# Reading a Nanobody Interface on an HP0495 Family Protein

The target was an HP0495 family protein from Helicobacter, possibly just one domain of it.

Target sequence: MRHIEGKPNIIYPCKWEFRIIGESQERLTTIIQELVQKPYNLIIKNHSSKGRFISMHLDVEVIDETERNSIYSALSSHPEVKMVL

The binder was a nanobody, with three variable loops (CDR1 to CDR3) and residues numbered sequentially rather than by an antibody scheme.

Starting sequence: QVKLEESGGGLVQAGGSLRLSCAASGSISSLGFTGWFRQAPGKEREFVADITIINGRKYYADSVKGRFTIYRDNYKNTVYLQMNSLKPEDTAVYYCNALDVDTLEEYWGQGTQVTVSS

Backbone model:
């Protein structure tokens, strides 16, 4: 639906929500504790329809794009993290 | 809705090769990864391999590492399992599995029989 008008910029610092999908609530919680060295809120959302997967939301304040991308990269590189959105 | 269609199963001699295909159709834009499971008679369904759609990251069960290769053709929305050096213990029905990451709905195909004779 966007036209030729400018896109919005992200204004930092801001609250960022990462969606994290894996197979074990306990393991994902531990991984997040190890990788995120600042205050965050972690919300366990849902299991998938057949129960193999769990989805969690990680809410954390990020001070700039570099920090946001650093957290994304750390999470998405972990072998037990299936996907970060 | 998503439909998964497996193909490529059959009868093969030990040491042989097969390539399984899993074609996805329907509302597939949110599928996050696709994988393969197998179930031998009298056994529980077990993980074989999966591939993450966005970045192509692959993971294999220990029992198939070095013999099986999973890969994706993005153009055809198809995930393949190349199975080399087949053994009688690889005999099973092979099922394709996918997850929609927006809805968390899991999809399964109907399965394709792989039979490895000695």
């Amino acid at each position: 639906m966007r036209h030729i008008e400018g896109k919005p910029n992200i204004i930092y610092p801001c609250k960022w929500e990462f969606r994290i999908i894996g197979e074990s609530q306990e393991r994902l919680t531990t991984i997040i504790q190890e990788l995120v060295q600042k205050p965050y809120n972690l919300i366990i959302k849902n299991h998938s329809s057949k129960g193999r997967f769990i989805s969690m939301h990680l809410d954390v304040e990020v001070i700039d794009e570099t920090e946001r991308n650093s957290i994304y990269s750390a999470l998405s590189s972990h072998p037990e993290v299936k996907m970060v959105l | 809705q998503v439909k998964l269609e497996e193909s490529g199963g059959g009868l093969v001699q030990a040491g042989g090769s097969l390539r399984l295909s899993c074609a996805a159709s329907g509302s597939i834009s949110s599928l996050g990864f696709t994988g393969w499971f197998r179930q031998a008679p009298g056994k529980e369904r077990e993980f074989v391999a999966d591939i993450t759609i966005i970045n192509g990251r692959k993971y294999y069960a220990d029992s198939v590492k070095g013999r099986f290769t999973i890969y994706r053709d993005n153009y055809k929305n198809t995930v393949y399992l190349q199975m080399n050096s087949l053994k009688p213990e690889d005999t099973a029905v092979y099922y394709c599995n996918a997850l929609d990451v927006d809805t968390l709905e899991e999809y399964w195909g109907q399965g394709t029989q792989v039979t490895v004779s000695s």

The site on the target included strand residues Arg19, Ile21, Asn46, Ser55 and Lys82 to Leu85, a loop from Ser48 to Phe53, and a helix end and loop from Ser76 to Val81.

Every structure and effect here came from computer prediction, not measurement. Each mutant was built on the working design, the best so far, and compared with it.

## 1. G32I/E106V

The G32I/E106V mutant was predicted to lose affinity. The binder's Gly32 had only grazed target Met83, but Glu106 in CDR3 had lain along the target's Ser48 loop, hydrogen bonding to its backbone. Valine's side chain cannot make such bonds, a possible cause, although the mutant had no reliable placement to inspect.

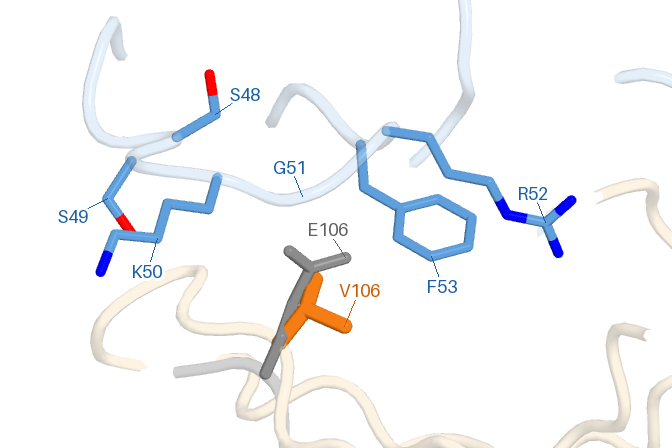
E106V beside target Ser48 to Phe53, with the old side chain gray, the new one orange and target residues blue. Only one of the repeated predictions is pictured each time, with dashes for its possible hydrogen bonds; the description keeps to bonds found in a majority of the models.

## 2. F33L/L104M

The predicted effect of F33L/L104M on affinity was beneficial. In CDR1, Phe33 had rested on target Phe53, while leucine also reached Lys82 and Met83. In CDR3, Met104 exchanged a contact with target Asn46 for Phe53 and kept the backbone hydrogen bond to Ser49. Either flexible side chain may have fitted the surface better. This became the working design.

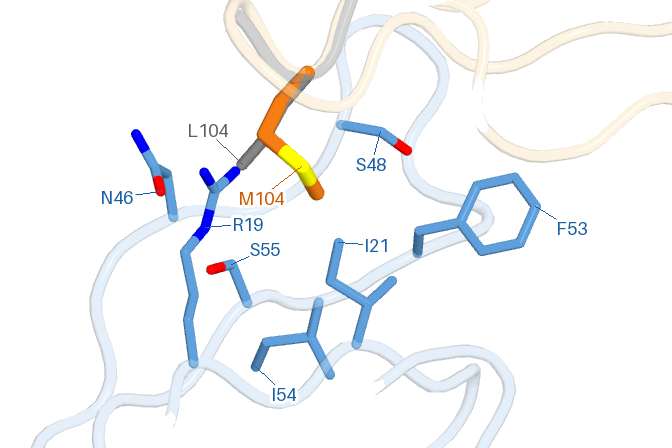
L104M with nearby target residues, including Asn46, Ser48, Phe53 and Ser55.

## 3. D50Y

The binder bearing D50Y was expected to stick less well than the working design. Asp50 in CDR2 had formed salt bridges with target Arg52 and Lys82, whereas tyrosine offered only a hydrogen bond to Arg52. This lone change suggested that the two basic residues favored a negative partner.

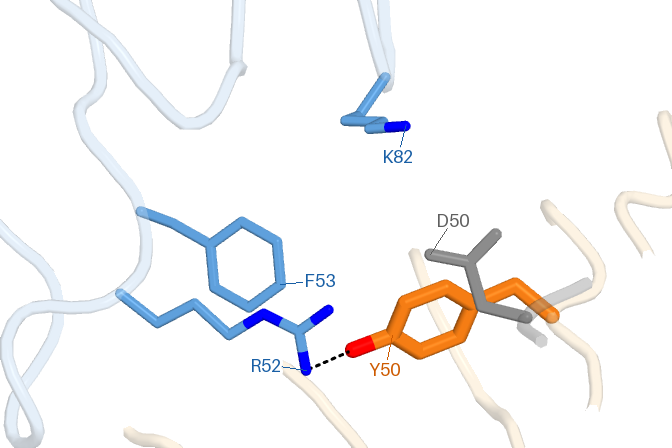
D50Y with target Arg52, Phe53 and Lys82.

## 4. D50R/E106L

Set against the working design, D50R/E106L was a far weaker binder in the prediction. No dependable complex emerged. Arginine would bring positive charge toward target Arg52 and Lys82, and leucine would remove the side-chain hydrogen bonds of binder Glu106, so both changes were plausible causes.

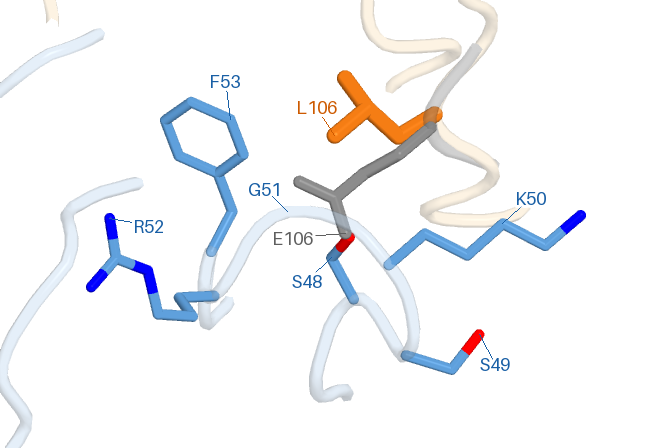
E106L beside target Ser48 to Phe53.

## 5. T52V/L99F

In the T52V/L99F mutant, predicted recognition of the target was better. Leu99 in CDR3 had touched only target Phe53, while phenylalanine also covered Ile21, Ser48 and Met83, seemingly filling a largely nonpolar patch. Val52 in CDR2 brushed target Lys82, as threonine had, and now Met83 too.

Elsewhere, binder Tyr59 gained a hydrogen bond to the target's Pro79 backbone, while Met104 and Glu106 left target Phe53. Both changes were carried forward.

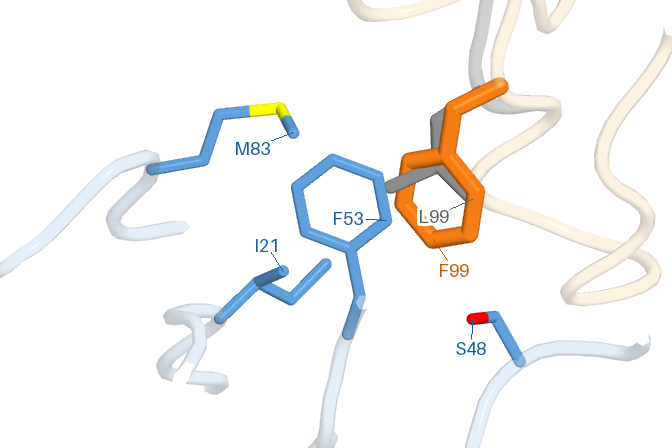
L99F with target Ile21, Ser48, Phe53 and Met83.

## 6. N97S

The N97S mutant was predicted to gain affinity. Asn97 in CDR3 had hydrogen bonded to target Arg52, which the shorter serine scarcely reached. The contacts did not explain the gain, but N97S joined the working design.

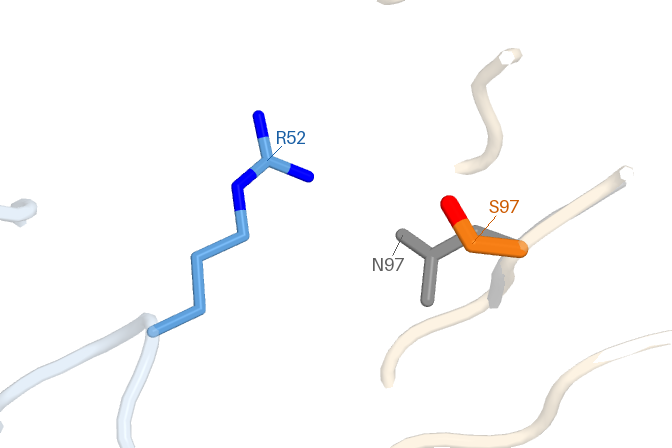
N97S with target Arg52.

## 7. F99K/D102V

The computed effect of F99K/D102V on affinity was strongly detrimental. The mutant could not be placed with confidence. Binder Asp102, originally salt-bridged to target Arg19, had by then been making only slight contact. Putting a charged lysine into the nonpolar patch under binder Phe99 therefore seemed the likelier problem, although neither change was tested alone.

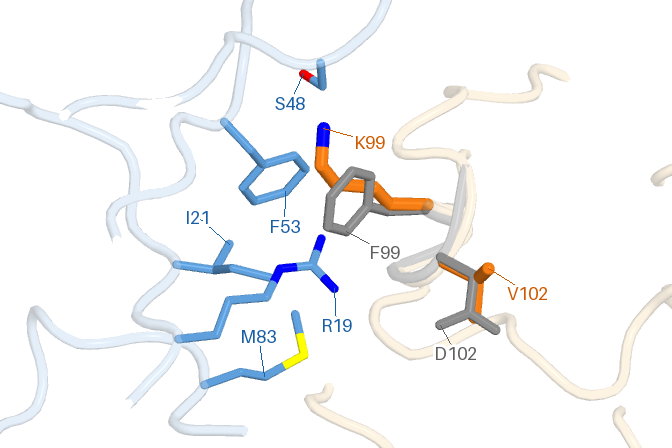
F99K/D102V laid onto the earlier design's pose, with target Arg19, Ile21, Ser48, Phe53 and Met83.

## 8. T34M/I53F

The binder bearing T34M/I53F was expected to stick better than the working design. Neither position 34 in CDR1 nor position 53 in CDR2 touched the target consistently, before or after. Any benefit was presumably indirect, perhaps through support of the loops. Both changes were kept.

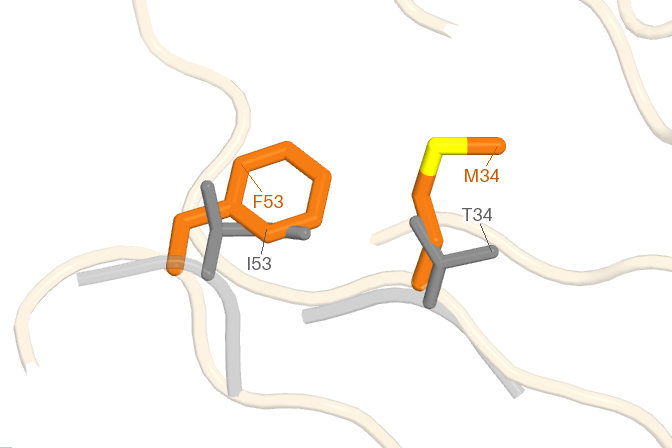
T34M/I53F, with no target residue close enough to be drawn.

## 9. L33M/F99Y

Compared with the working design, L33M/F99Y was predicted to be a much weaker binder. Met33 kept leucine's contacts with target Phe53 and Met83 and added Lys82, while Tyr99 had the same neighbors as phenylalanine. The contacts thus left the drop unexplained, though burying tyrosine's hydroxyl without a partner could have been costly.

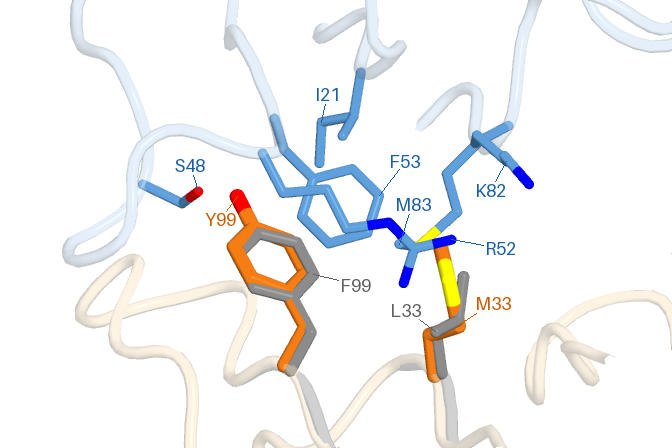
L33M/F99Y with target residues including Ile21, Phe53, Lys82 and Met83.

## 10. V52I/F99I

In the V52I/F99I mutant, modelled recognition was poorer. Ile99 retained target Phe53 but lost Ile21, Ser48 and Met83. Binder Ile52 added target Lys82 to valine's Met83 contact, and Met104 regained target Phe53, apparently without compensating. As with the original leucine, an aliphatic residue at 99 covered less than the ring did.

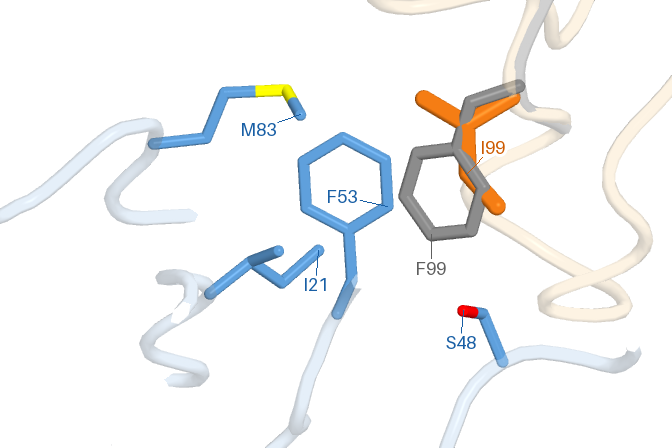
F99I with target Ile21, Ser48, Phe53 and Met83.

## 11. G32L/V101T

The G32L/V101T mutant was predicted to lose a great deal of affinity. Val101 in CDR3 had sat against target Ile21, Met83 and Leu85, with a backbone hydrogen bond to Arg19. The more polar threonine lost both Leu85 and that bond.

Leu32 pressed on target Met83, which glycine had only grazed, while binder Val52 and Phe99 lost contact with it, possibly through crowding. Binder Glu106 gained packing against target Arg52.

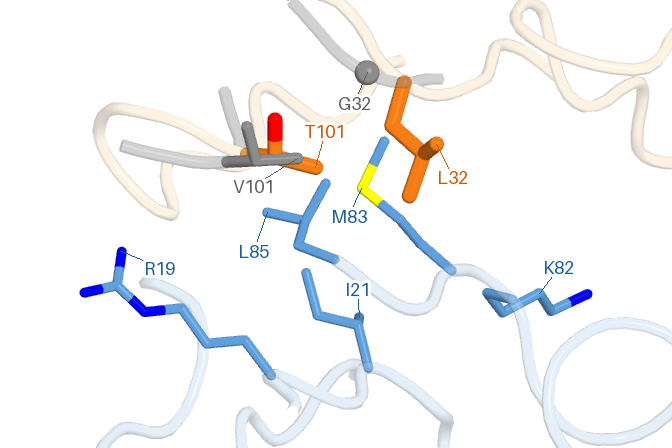
G32L/V101T with target Arg19, Ile21, Lys82, Met83 and Leu85.

## 12. R57K/E105T

Essentially no effect on affinity was expected from R57K/E105T. Arg57 in CDR2 had hydrogen bonded to the backbone of target Ser76, Ser77 and His78. Lysine, also a long, positive donor, did much the same, with Val81 replacing Ser77. Thr105 in CDR3 gave up glutamate's hydrogen bond to target Ser49, suggesting that bond mattered little. The working design stayed unchanged.

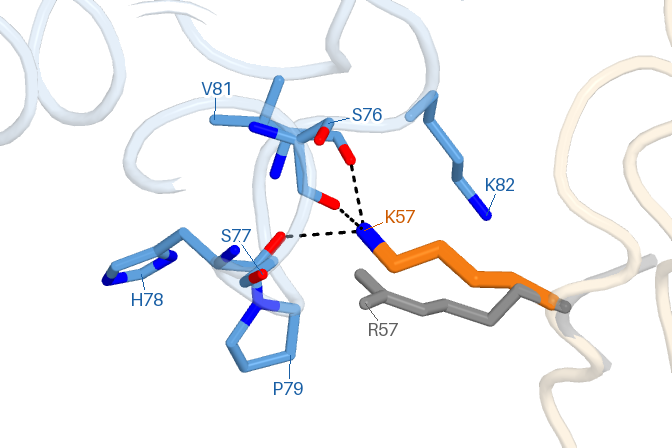
R57K beside target Ser76 to Pro79, Val81 and Lys82.

## 13. L33R/M104T

The binder bearing L33R/M104T was predicted to stick far worse than the working design. Its position on the target was uncertain. Arginine would put charge where Leu33 had met target Phe53 and Met83, and threonine might be too short to match methionine's packing on target Asn46, Ser48 and Ser55.

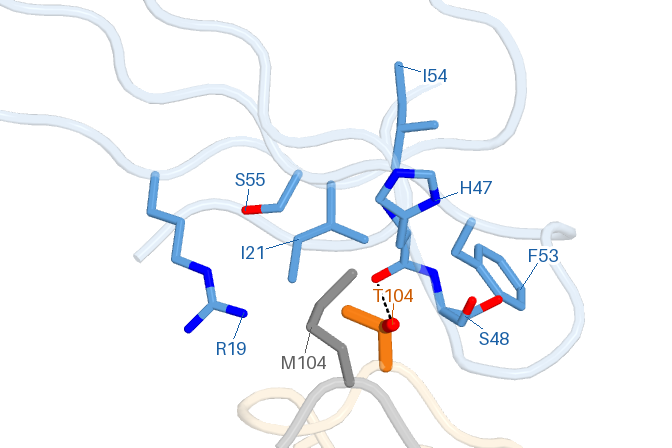
M104T with target residues including Ser48, Phe53 and Ser55.

## 14. E105Y/E106D

Set against the working design, E105Y/E106D was a weaker binder by computation. Tyr105 leaned on target Ser49 instead of hydrogen bonding to it. Asp106 kept its bonds to target Ser48, Ser49 and Lys50, but lost those to the Gly51 and Arg52 backbone, along with packing on Ser48. Since charge was preserved at 106, glutamate's extra reach may have mattered.

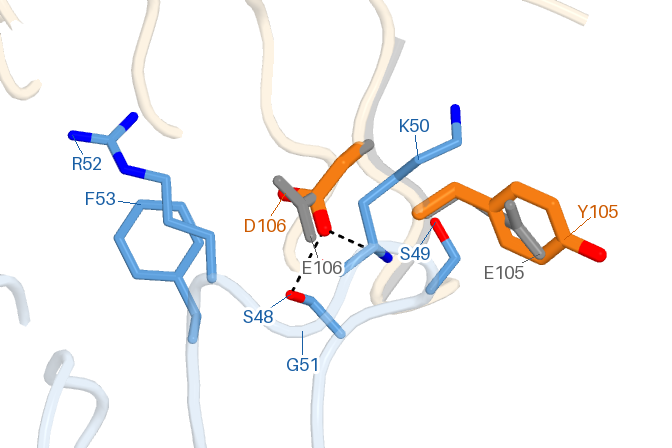
E105Y/E106D beside target Ser48 to Phe53.

## 15. D50N/Y59Q

In the D50N/Y59Q mutant, predicted recognition was poorer. Asn50 removed a like-charge pairing with target Glu23 but reduced the Arg52 and Lys82 salt bridges to hydrogen bonds, probably a net cost. Gln59 in CDR2 kept the bond to the target's Pro79 backbone and hydrogen bonded to Lys82 instead of packing against it. Binder Arg57 added a bond to the target's Val81 backbone.

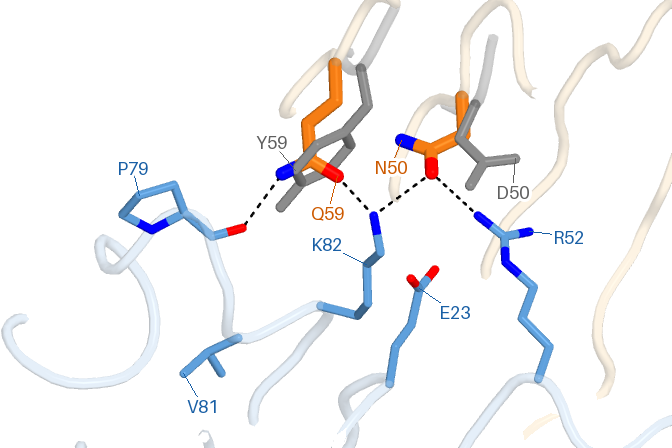
D50N/Y59Q with target Glu23, Arg52, Pro79, Val81 and Lys82.

## 16. D50Q/V101Y

The D50Q/V101Y mutant was predicted to lose affinity. Neutral Gln50 replaced both salt bridges with a hydrogen bond to target Arg52. Tyr101 kept valine's backbone bond to target Arg19 and its packing on Met83 and Leu85, but lost Ile21, perhaps because of its bulk. Binder Val52 also left target Met83.

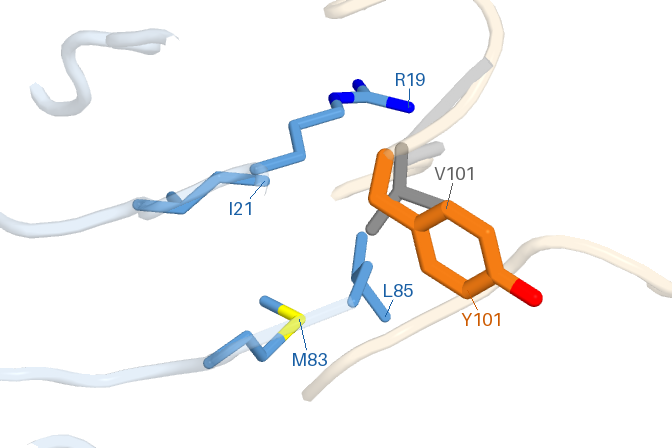
V101Y with target Arg19, Ile21, Met83 and Leu85.

## What the target wanted

The best design was mutant 8, carrying F33L/T34M/T52V/I53F/N97S/L99F/L104M. Its interface was modelled with confidence, and it was predicted to bind far better than the start.

Final sequence: QVKLEESGGGLVQAGGSLRLSCAASGSISSLGLMGWFRQAPGKEREFVADIVFINGRKYYADSVKGRFTIYRDNYKNTVYLQMNSLKPEDTAVYYCSAFDVDTMEEYWGQGTQVTVSS

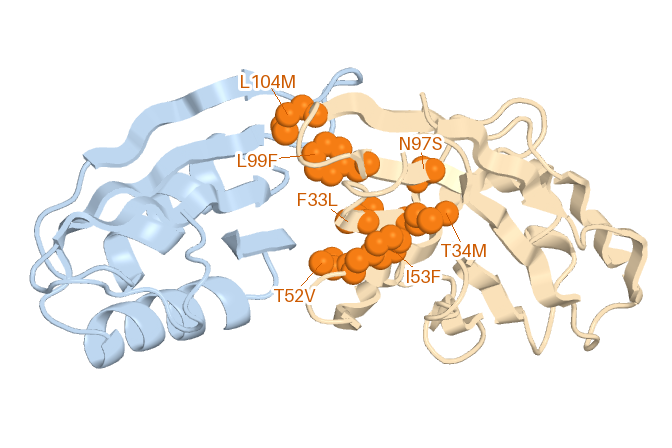
The final complex, with the target pale blue, the binder pale orange and side chains differing from the start as orange spheres.

Most changes came in pairs, so preferences at single positions were largely inferences. Over target Ile21, Phe53, Met83 and Leu85, the predictions favored well-fitted nonpolar side chains: binder Leu33, Val52, Phe99 and Val101. Mutants with charge at 33 or 99, a hydroxyl at 99 or 101, or bulk at 32 all fared worse.

For target Arg52 and Lys82, the predictions favored aspartate at binder position 50 over every neutral or positive replacement tried. Binder Phe37, never varied, also rested on target Arg52. Along the target's Ser48 loop, they favored Met104 and a full-length Glu106, with shorter or nonpolar replacements at 106 best avoided. Binder Tyr59 and a long, basic residue at 57 supplied hydrogen bonds to the target backbone around His78.

Serine was preferred to asparagine at binder position 97, and the Met34/Phe53 pair helped without steady target contact. Above all, the predictions favored keeping the binder's nonpolar patch intact and its two acidic anchors, Asp50 and Glu106, in place.